A binder for this site has a chemical problem to solve: it must cover oily side chains on a mostly helical surface without stranding the polar groups nearby, which need hydrogen-bond partners once water is displaced. The target is an HPt domain-containing protein from Flavobacteriales, and the binder is a nanobody.

Target sequence, possibly one domain of the protein: MEKLYSLDFVREMAGGNEEFVKQLLELFVQTVPESVDLINKHYANNDFDALGKEAHKLKSTISTVQIPSFIDKIKEMEEIGKTGTGLERLPVLMEEFNATIPKAVEQVKEEL

Starting nanobody: EVQLVESGGGLVQAGGSLRLSCVASGIDYEDLNVAWYRQPPGNERDWVATIMIGLTNYADSVKGRFTVSRDNAKNTLYLQMNSLEPEDTATYYCWDRDYLIWGQGTLVTVSS

Numbering runs sequentially along each chain and follows no antibody scheme. All structures and outcomes here come from computer prediction, with no assay behind them.

At the start, the binder's CDR2 loop lays Met52, Ile53 and Leu55 against a patch formed by target Phe20, Leu24, Leu27, Thr61 and Thr64. Its CDR3 reaches target Phe9, and both CDR1 and CDR3 make hydrogen bonds around target Ser60. Each variant is built on the incumbent, the best design so far, and compared with it.

Problem: Do T50R, I53N and T56S, all in CDR2, leave the binder's predicted affinity intact?

Solution: No, predicted affinity drops sharply, and the starting design stays. The variant cannot be placed reliably on the target. In the incumbent, binder Ile53 touches target Leu24, Leu27, Thr61 and Thr64, a setting that probably suits a polar amide poorly. Arginine may also crowd the spot where binder Thr50 meets target Met13. Binder Thr56 only grazes target Phe20, but no substitution is isolated here.

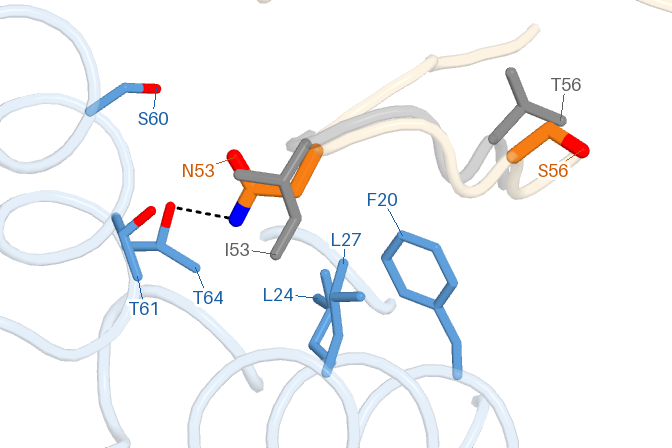
I53N and T56S near target Phe20, Leu24, Leu27, Thr61 and Thr64, with old side chains gray, new ones orange and target residues blue. These views use one predicted model apiece and draw its polar contacts as dashes; the text goes by what most predictions agree on, which may be fewer bonds.

Problem: Give a verdict on D28S, T50K and T56H: tighter, looser or the same predicted binding?

Solution: Looser, by prediction, so none is kept. Binder Lys50 preserves threonine's contact and backbone hydrogen bond with target Met13, and His56 remains marginal. In CDR1, Ser28 gives up target His56 as binder Tyr29 moves onto it. The hydrogen bonds from binder Asp31 to target Ser60 and binder Asp98 to target Ser63 disappear, as does binder Trp95's contact with target Phe9. These scattered losses may outweigh the gains.

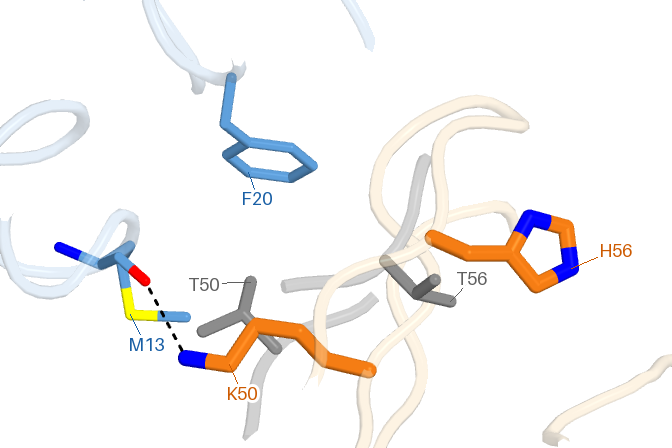
T50K and T56H beside target Met13 and Phe20.

Problem: In what direction, if any, would D28A with N57Y move predicted binding?

Solution: Steeply downward in the prediction, and both are discarded. No dependable complex emerges. Binder Asn57 in CDR2 normally hydrogen-bonds to target Asn17 and the backbone of Ala14, an arrangement a bulky tyrosine is unlikely to reproduce. Shortening binder Asp28, which rests against target His56, could also contribute.

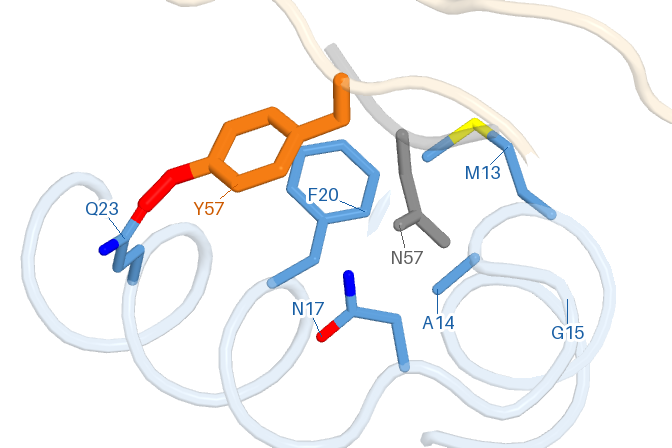
N57Y among target Met13, Ala14, Gly15, Asn17 and Phe20.

Problem: If we swap in D31R and T50S, is the binder expected to hold the target any differently?

Solution: Not really; the predicted hold is about the same, and the incumbent stays. Binder Arg31 loses the backbone hydrogen bond to target Ser60, Ser50 only brushes target Met13, and binder Asp98 lets go of target Ser63. A new salt bridge from binder Asp28 to target Lys82, along with binder Tyr29 touching target His56 and Glu78, may compensate.

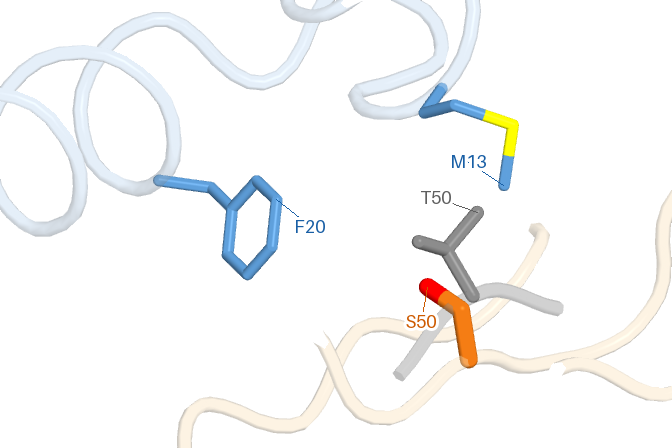
T50S next to target Met13 and Phe20.

Problem: Are D31Y, I53L and R97K together predicted to help or harm binding?

Solution: They help in the prediction, and this variant becomes the incumbent. Binder Tyr31 keeps the backbone hydrogen bond to target Ser60 and adds contact with target Lys57, whose long hydrocarbon stem can suit an aromatic ring. Binder Leu53 touches the same residues as isoleucine, and Lys97 in CDR3 still meets target Phe9. The tyrosine is a plausible contributor, but the credit belongs to the set.

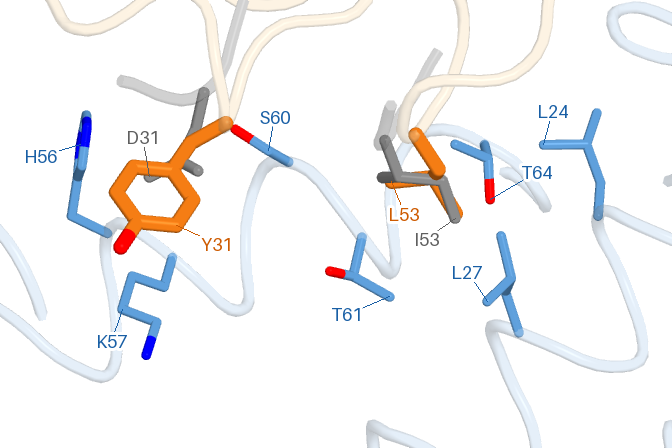
I53L and D31Y with target Leu24, Leu27, His56, Lys57, Ser60, Thr61 and Thr64.

Problem: Does predicted affinity stay intact under T50L and N57I?

Solution: No, computed affinity falls a long way, and neither is kept. Binder Leu50 still touches target Met13. Ile57 stays against target Asn17 and Phe20, but its hydrocarbon side chain cannot replace asparagine's hydrogen bonds to Asn17 and the Ala14 backbone. Binder Asn33 also loses its bond to target Ser63. Greasier residues seem a poor trade at this polar edge.

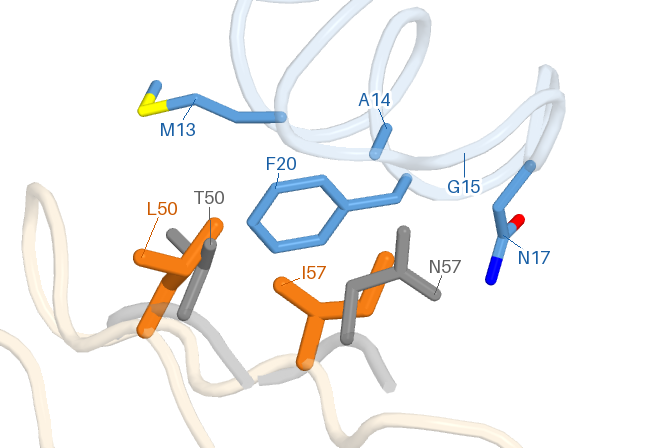
N57I and T50L near target Met13, Ala14, Asn17 and Phe20.

Problem: What is the predicted verdict on Y31R, N33Y and Y99K: tighter, looser or the same?

Solution: Predicted binding is looser, so the incumbent stands. Binder Arg31 touches target Ser60 but loses the backbone bond to it and the contact with target Lys57. Binder Tyr33 hydrogen-bonds to target Thr64 and the backbones of Ser60 and Thr61, yet those bonds do not rescue the variant. Binder Leu55 slips off target Leu27, and Lys99 loses tyrosine's faint contact with target His56 and Lys59.

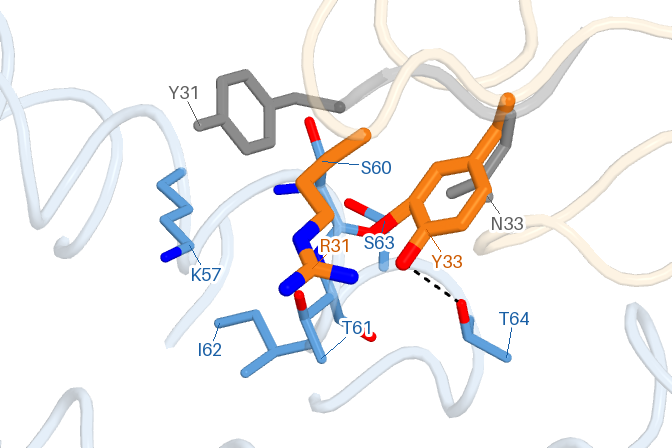
N33Y and Y31R around target Lys57, Ser60, Thr61, Ser63 and Thr64.

Problem: Which way, if at all, would L55Y and N57H shift predicted binding?

Solution: Far downward, as modelled, and the pair is dropped. Binder His57 retains the bond to the target Ala14 backbone but loses the one to Asn17. Binder Tyr55 no longer reaches target Leu24, and neither does binder Leu53, while binder Met52 leaves target Phe20. The rings may push CDR2 out of its seat, which new contacts from framework Trp47 to target Met13 and Ala14 do not make up for.

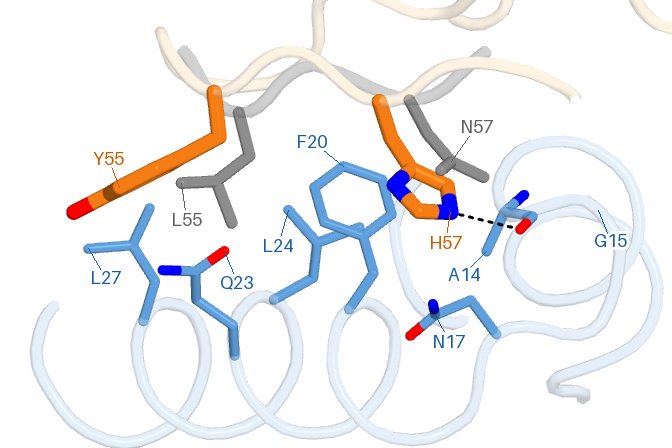
N57H and L55Y beside target Ala14, Asn17, Phe20, Gln23, Leu24 and Leu27.

Problem: With N33G and L53M swapped in, does the modelled hold on the target change?

Solution: Not appreciably; predicted binding is much as before, so the incumbent remains. Binder Met53 covers the same target residues as leucine, consistent with a spot that accepts several medium-sized hydrophobic side chains. Binder Gly33 gives up asparagine's hydrogen bonds to target Ser60 and Ser63. Those bonds may be dispensable, unless the methionine masks their loss.

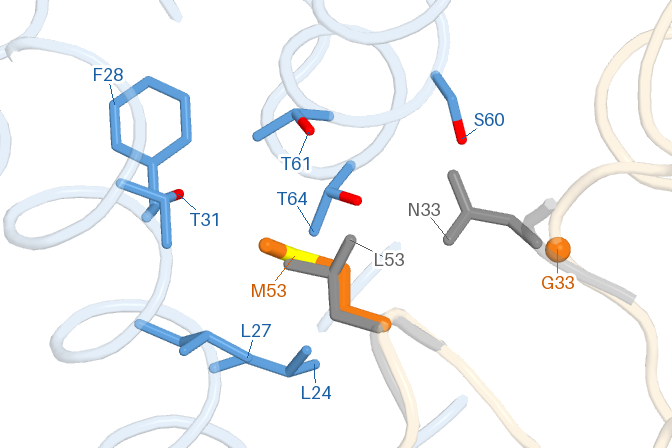
L53M and N33G with target Leu24, Leu27, Ser60, Thr61 and Thr64.

Problem: Tell me plainly: should we expect L32V, N33D and M52F to help or harm binding?

Solution: They harm predicted binding and are left behind. Binder Met52 spans target Phe9, Met13, Phe20, Leu24 and Thr64, whereas Phe52 reaches only Phe9 and Met13, perhaps because a rigid ring cannot settle as deeply. Binder Asp33 bonds to target Ser60 but no longer to Ser63, and Val32, like leucine, merely skims Ser60. Binder Tyr29 gains contacts around target His56, to no net benefit.

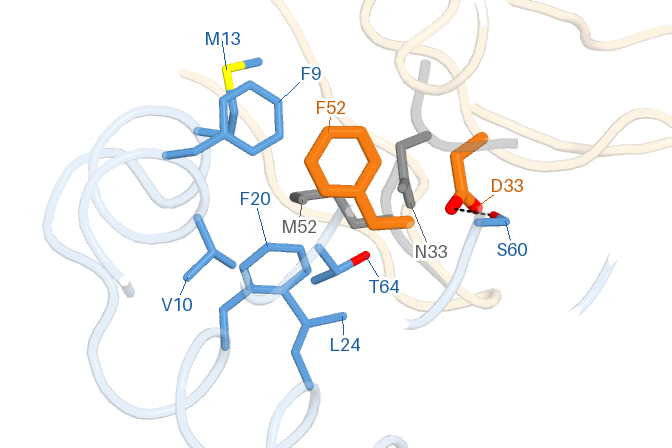
M52F and N33D near target Phe9, Met13, Phe20, Leu24, Ser60 and Thr64.

Problem: Do L55D and T56S leave computed affinity intact?

Solution: No, predicted affinity drops heavily, and the incumbent stays. The binder finds no convincing position on the target. Binder Leu55 had covered target Phe20, Gln23, Leu24 and Leu27, and burying a carboxylate on that largely oily surface is probably costly. T56S alters only a glancing contact with target Phe20, though it is never tested alone.

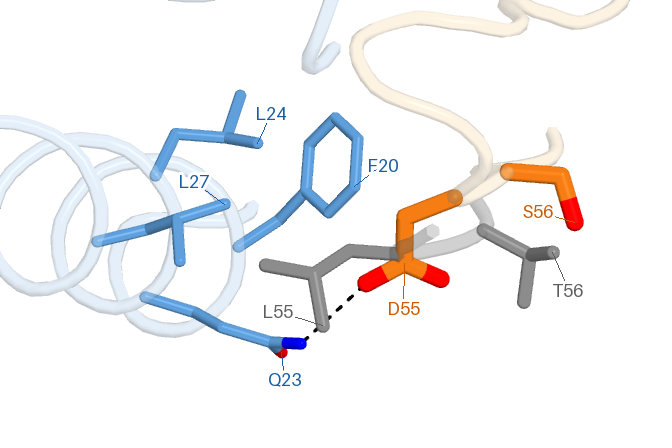
L55D and T56S by target Phe20, Gln23, Leu24 and Leu27.

Problem: Give a verdict on L32A and M52L: is binding predicted to be tighter, looser or the same?

Solution: Much tighter in the prediction, making this the new incumbent. Binder Leu52 holds target Phe9, Met13, Phe20 and Leu24, giving up Thr64, while Ala32 has no lasting target contact. Binder Asp28 gains a hydrogen bond to target His56, and binder Asn33 loses its bond to target Ser63. The contacts alone do not explain so large a gain. Leucine may fit with less flexibility to lose than methionine, or alanine may let CDR1 settle differently.

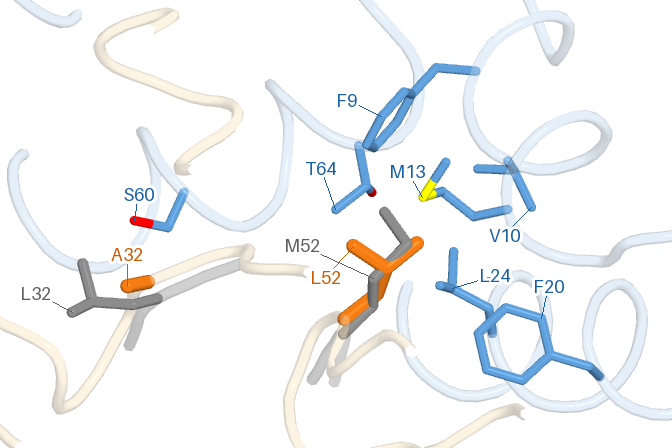
M52L and L32A with target Phe9, Met13, Phe20, Leu24, Ser60 and Thr64.

Problem: In what direction, if any, do Y31T, L52V and L55F move predicted binding?

Solution: Strongly downward, by prediction, so none carries forward. The shorter binder Val52 keeps target Phe20 and Leu24 but falls short of Phe9 and Met13. Binder Thr31 loses tyrosine's contacts with target His56, Lys57 and Ser60, and binder Asp28 loses its bond to target His56. Phe55 touches the same residues as leucine, so the lost coverage at binder positions 31 and 52 is the more visible explanation.

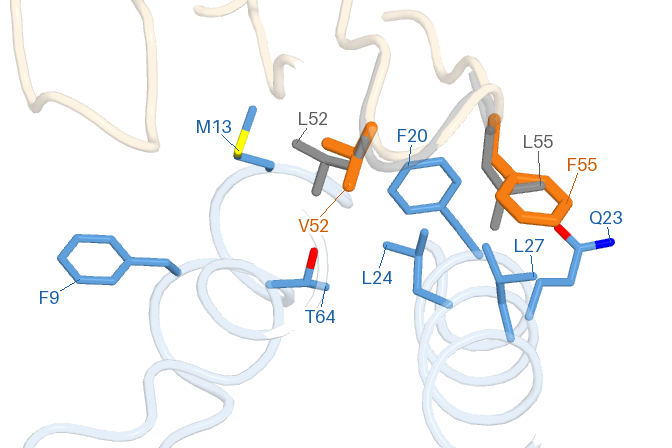
L55F and L52V among target Phe9, Met13, Phe20, Gln23, Leu24 and Leu27.

Problem: If we swap in Y29F and L100P, is the binder predicted to hold on any differently?

Solution: Yes, it is predicted to hold on better, and the variant takes over as incumbent. Neither binder position, 29 in CDR1 or 100 in CDR3, touches the target steadily before or after. Binder Asp98 gains a backbone hydrogen bond with target Lys75, while binder Asp28 loses its bond to target His56. The effect is probably indirect; proline might stiffen CDR3 in a useful shape.

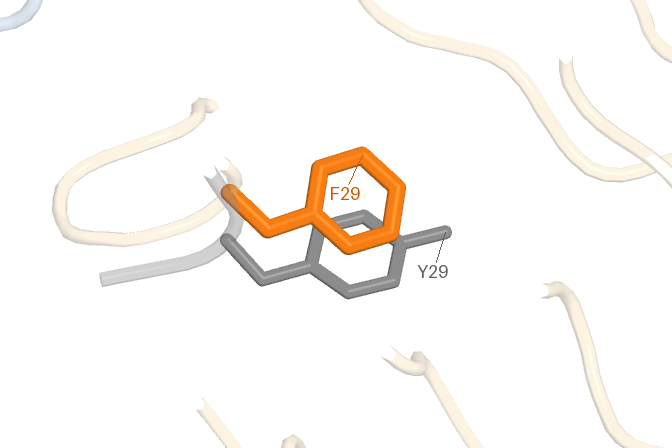
Y29F, with no target residue close enough to be drawn.

Problem: Do N33K and D98E help or harm the binder's predicted binding?

Solution: They do great harm in the prediction and are not kept. Binder Glu98 loses aspartate's hydrogen bonds to target Ser60, Ser63 and Lys75. The charge is unchanged, so reach and geometry may matter here. Binder Lys33 also trades its bond to the target Ser60 backbone for contact with target Phe9, and either substitution could be disturbing the other.

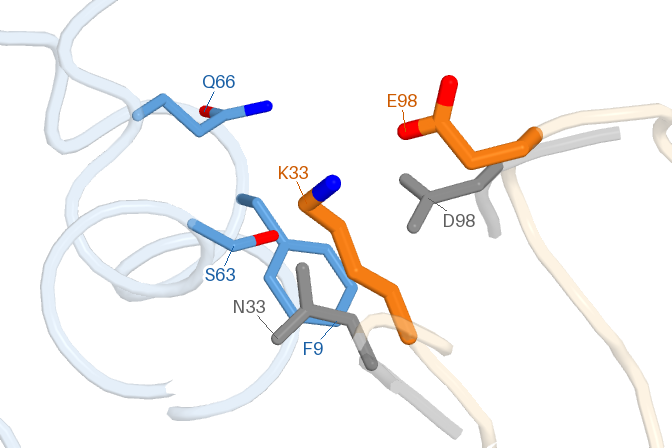
N33K and D98E near target Phe9, Ser63 and Gln66, with the old binder laid onto the new pose.

Problem: Is predicted affinity left intact by L52G and L53H?

Solution: No, modelled affinity plunges, and the incumbent stands. No trustworthy bound arrangement is found. Glycine removes the binder side chain that bridges target Phe9, Met13, Phe20 and Leu24, while histidine brings a polar ring to the surface around target Leu24 and Leu27. Together they probably undo the hydrophobic center of the interface.

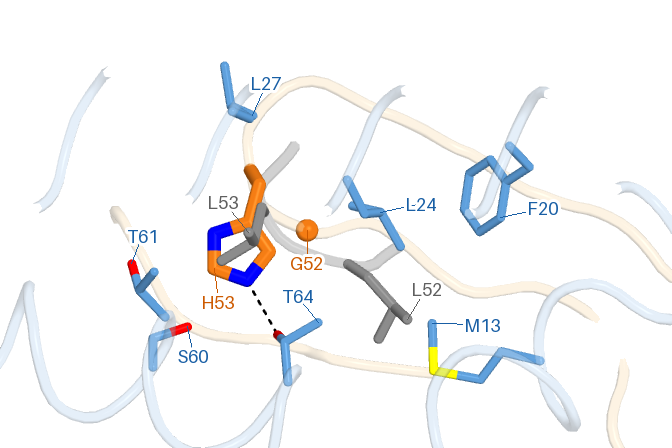
L53H and L52G with target Met13, Phe20, Leu24, Leu27, Thr61 and Thr64.

The best design overall carries Y29F, D31Y, L32A, M52L, I53L, R97K and L100P. It is predicted to bind far better than the start, with a confidently modelled interface.

Final nanobody: EVQLVESGGGLVQAGGSLRLSCVASGIDFEYANVAWYRQPPGNERDWVATILLGLTNYADSVKGRFTVSRDNAKNTLYLQMNSLEPEDTATYYCWDKDYPIWGQGTLVTVSS

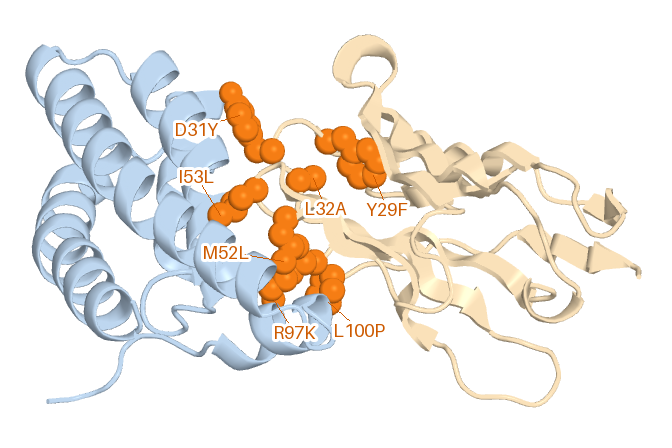
The whole final complex, with the target pale blue, the binder pale orange and the side chains that differ from the start as orange spheres.

What does this target want? Because substitutions always come in groups, the answer is inferred from patterns. The predictions favor medium-sized aliphatic side chains at binder positions 52, 53 and 55, covering target Phe9, Met13, Phe20, Leu24 and Leu27. Leucine serves at all three, and position 53 also appears to accept isoleucine or methionine. Variants with rings, polar groups or much shorter side chains in this cluster all fare worse.

Around that center, the predictions favor binder Asn57 bonding to target Asn17 and the nearby backbone, Asp98 bonding to target Ser60, Ser63 and Lys75, and Tyr31 lying against target Lys57. Binder Trp47 stays on target Met13, and Trp95 and Lys97 on target Phe9. A small residue at binder position 50 and asparagine or glycine at 33 look acceptable, while Ala32, Phe29 and Pro100 may help by shaping the loops. The predictions weigh against bulk at 50, bulk or charge at 33, lengthening Asp98, and replacing Asn57 with a ring or a hydrocarbon side chain.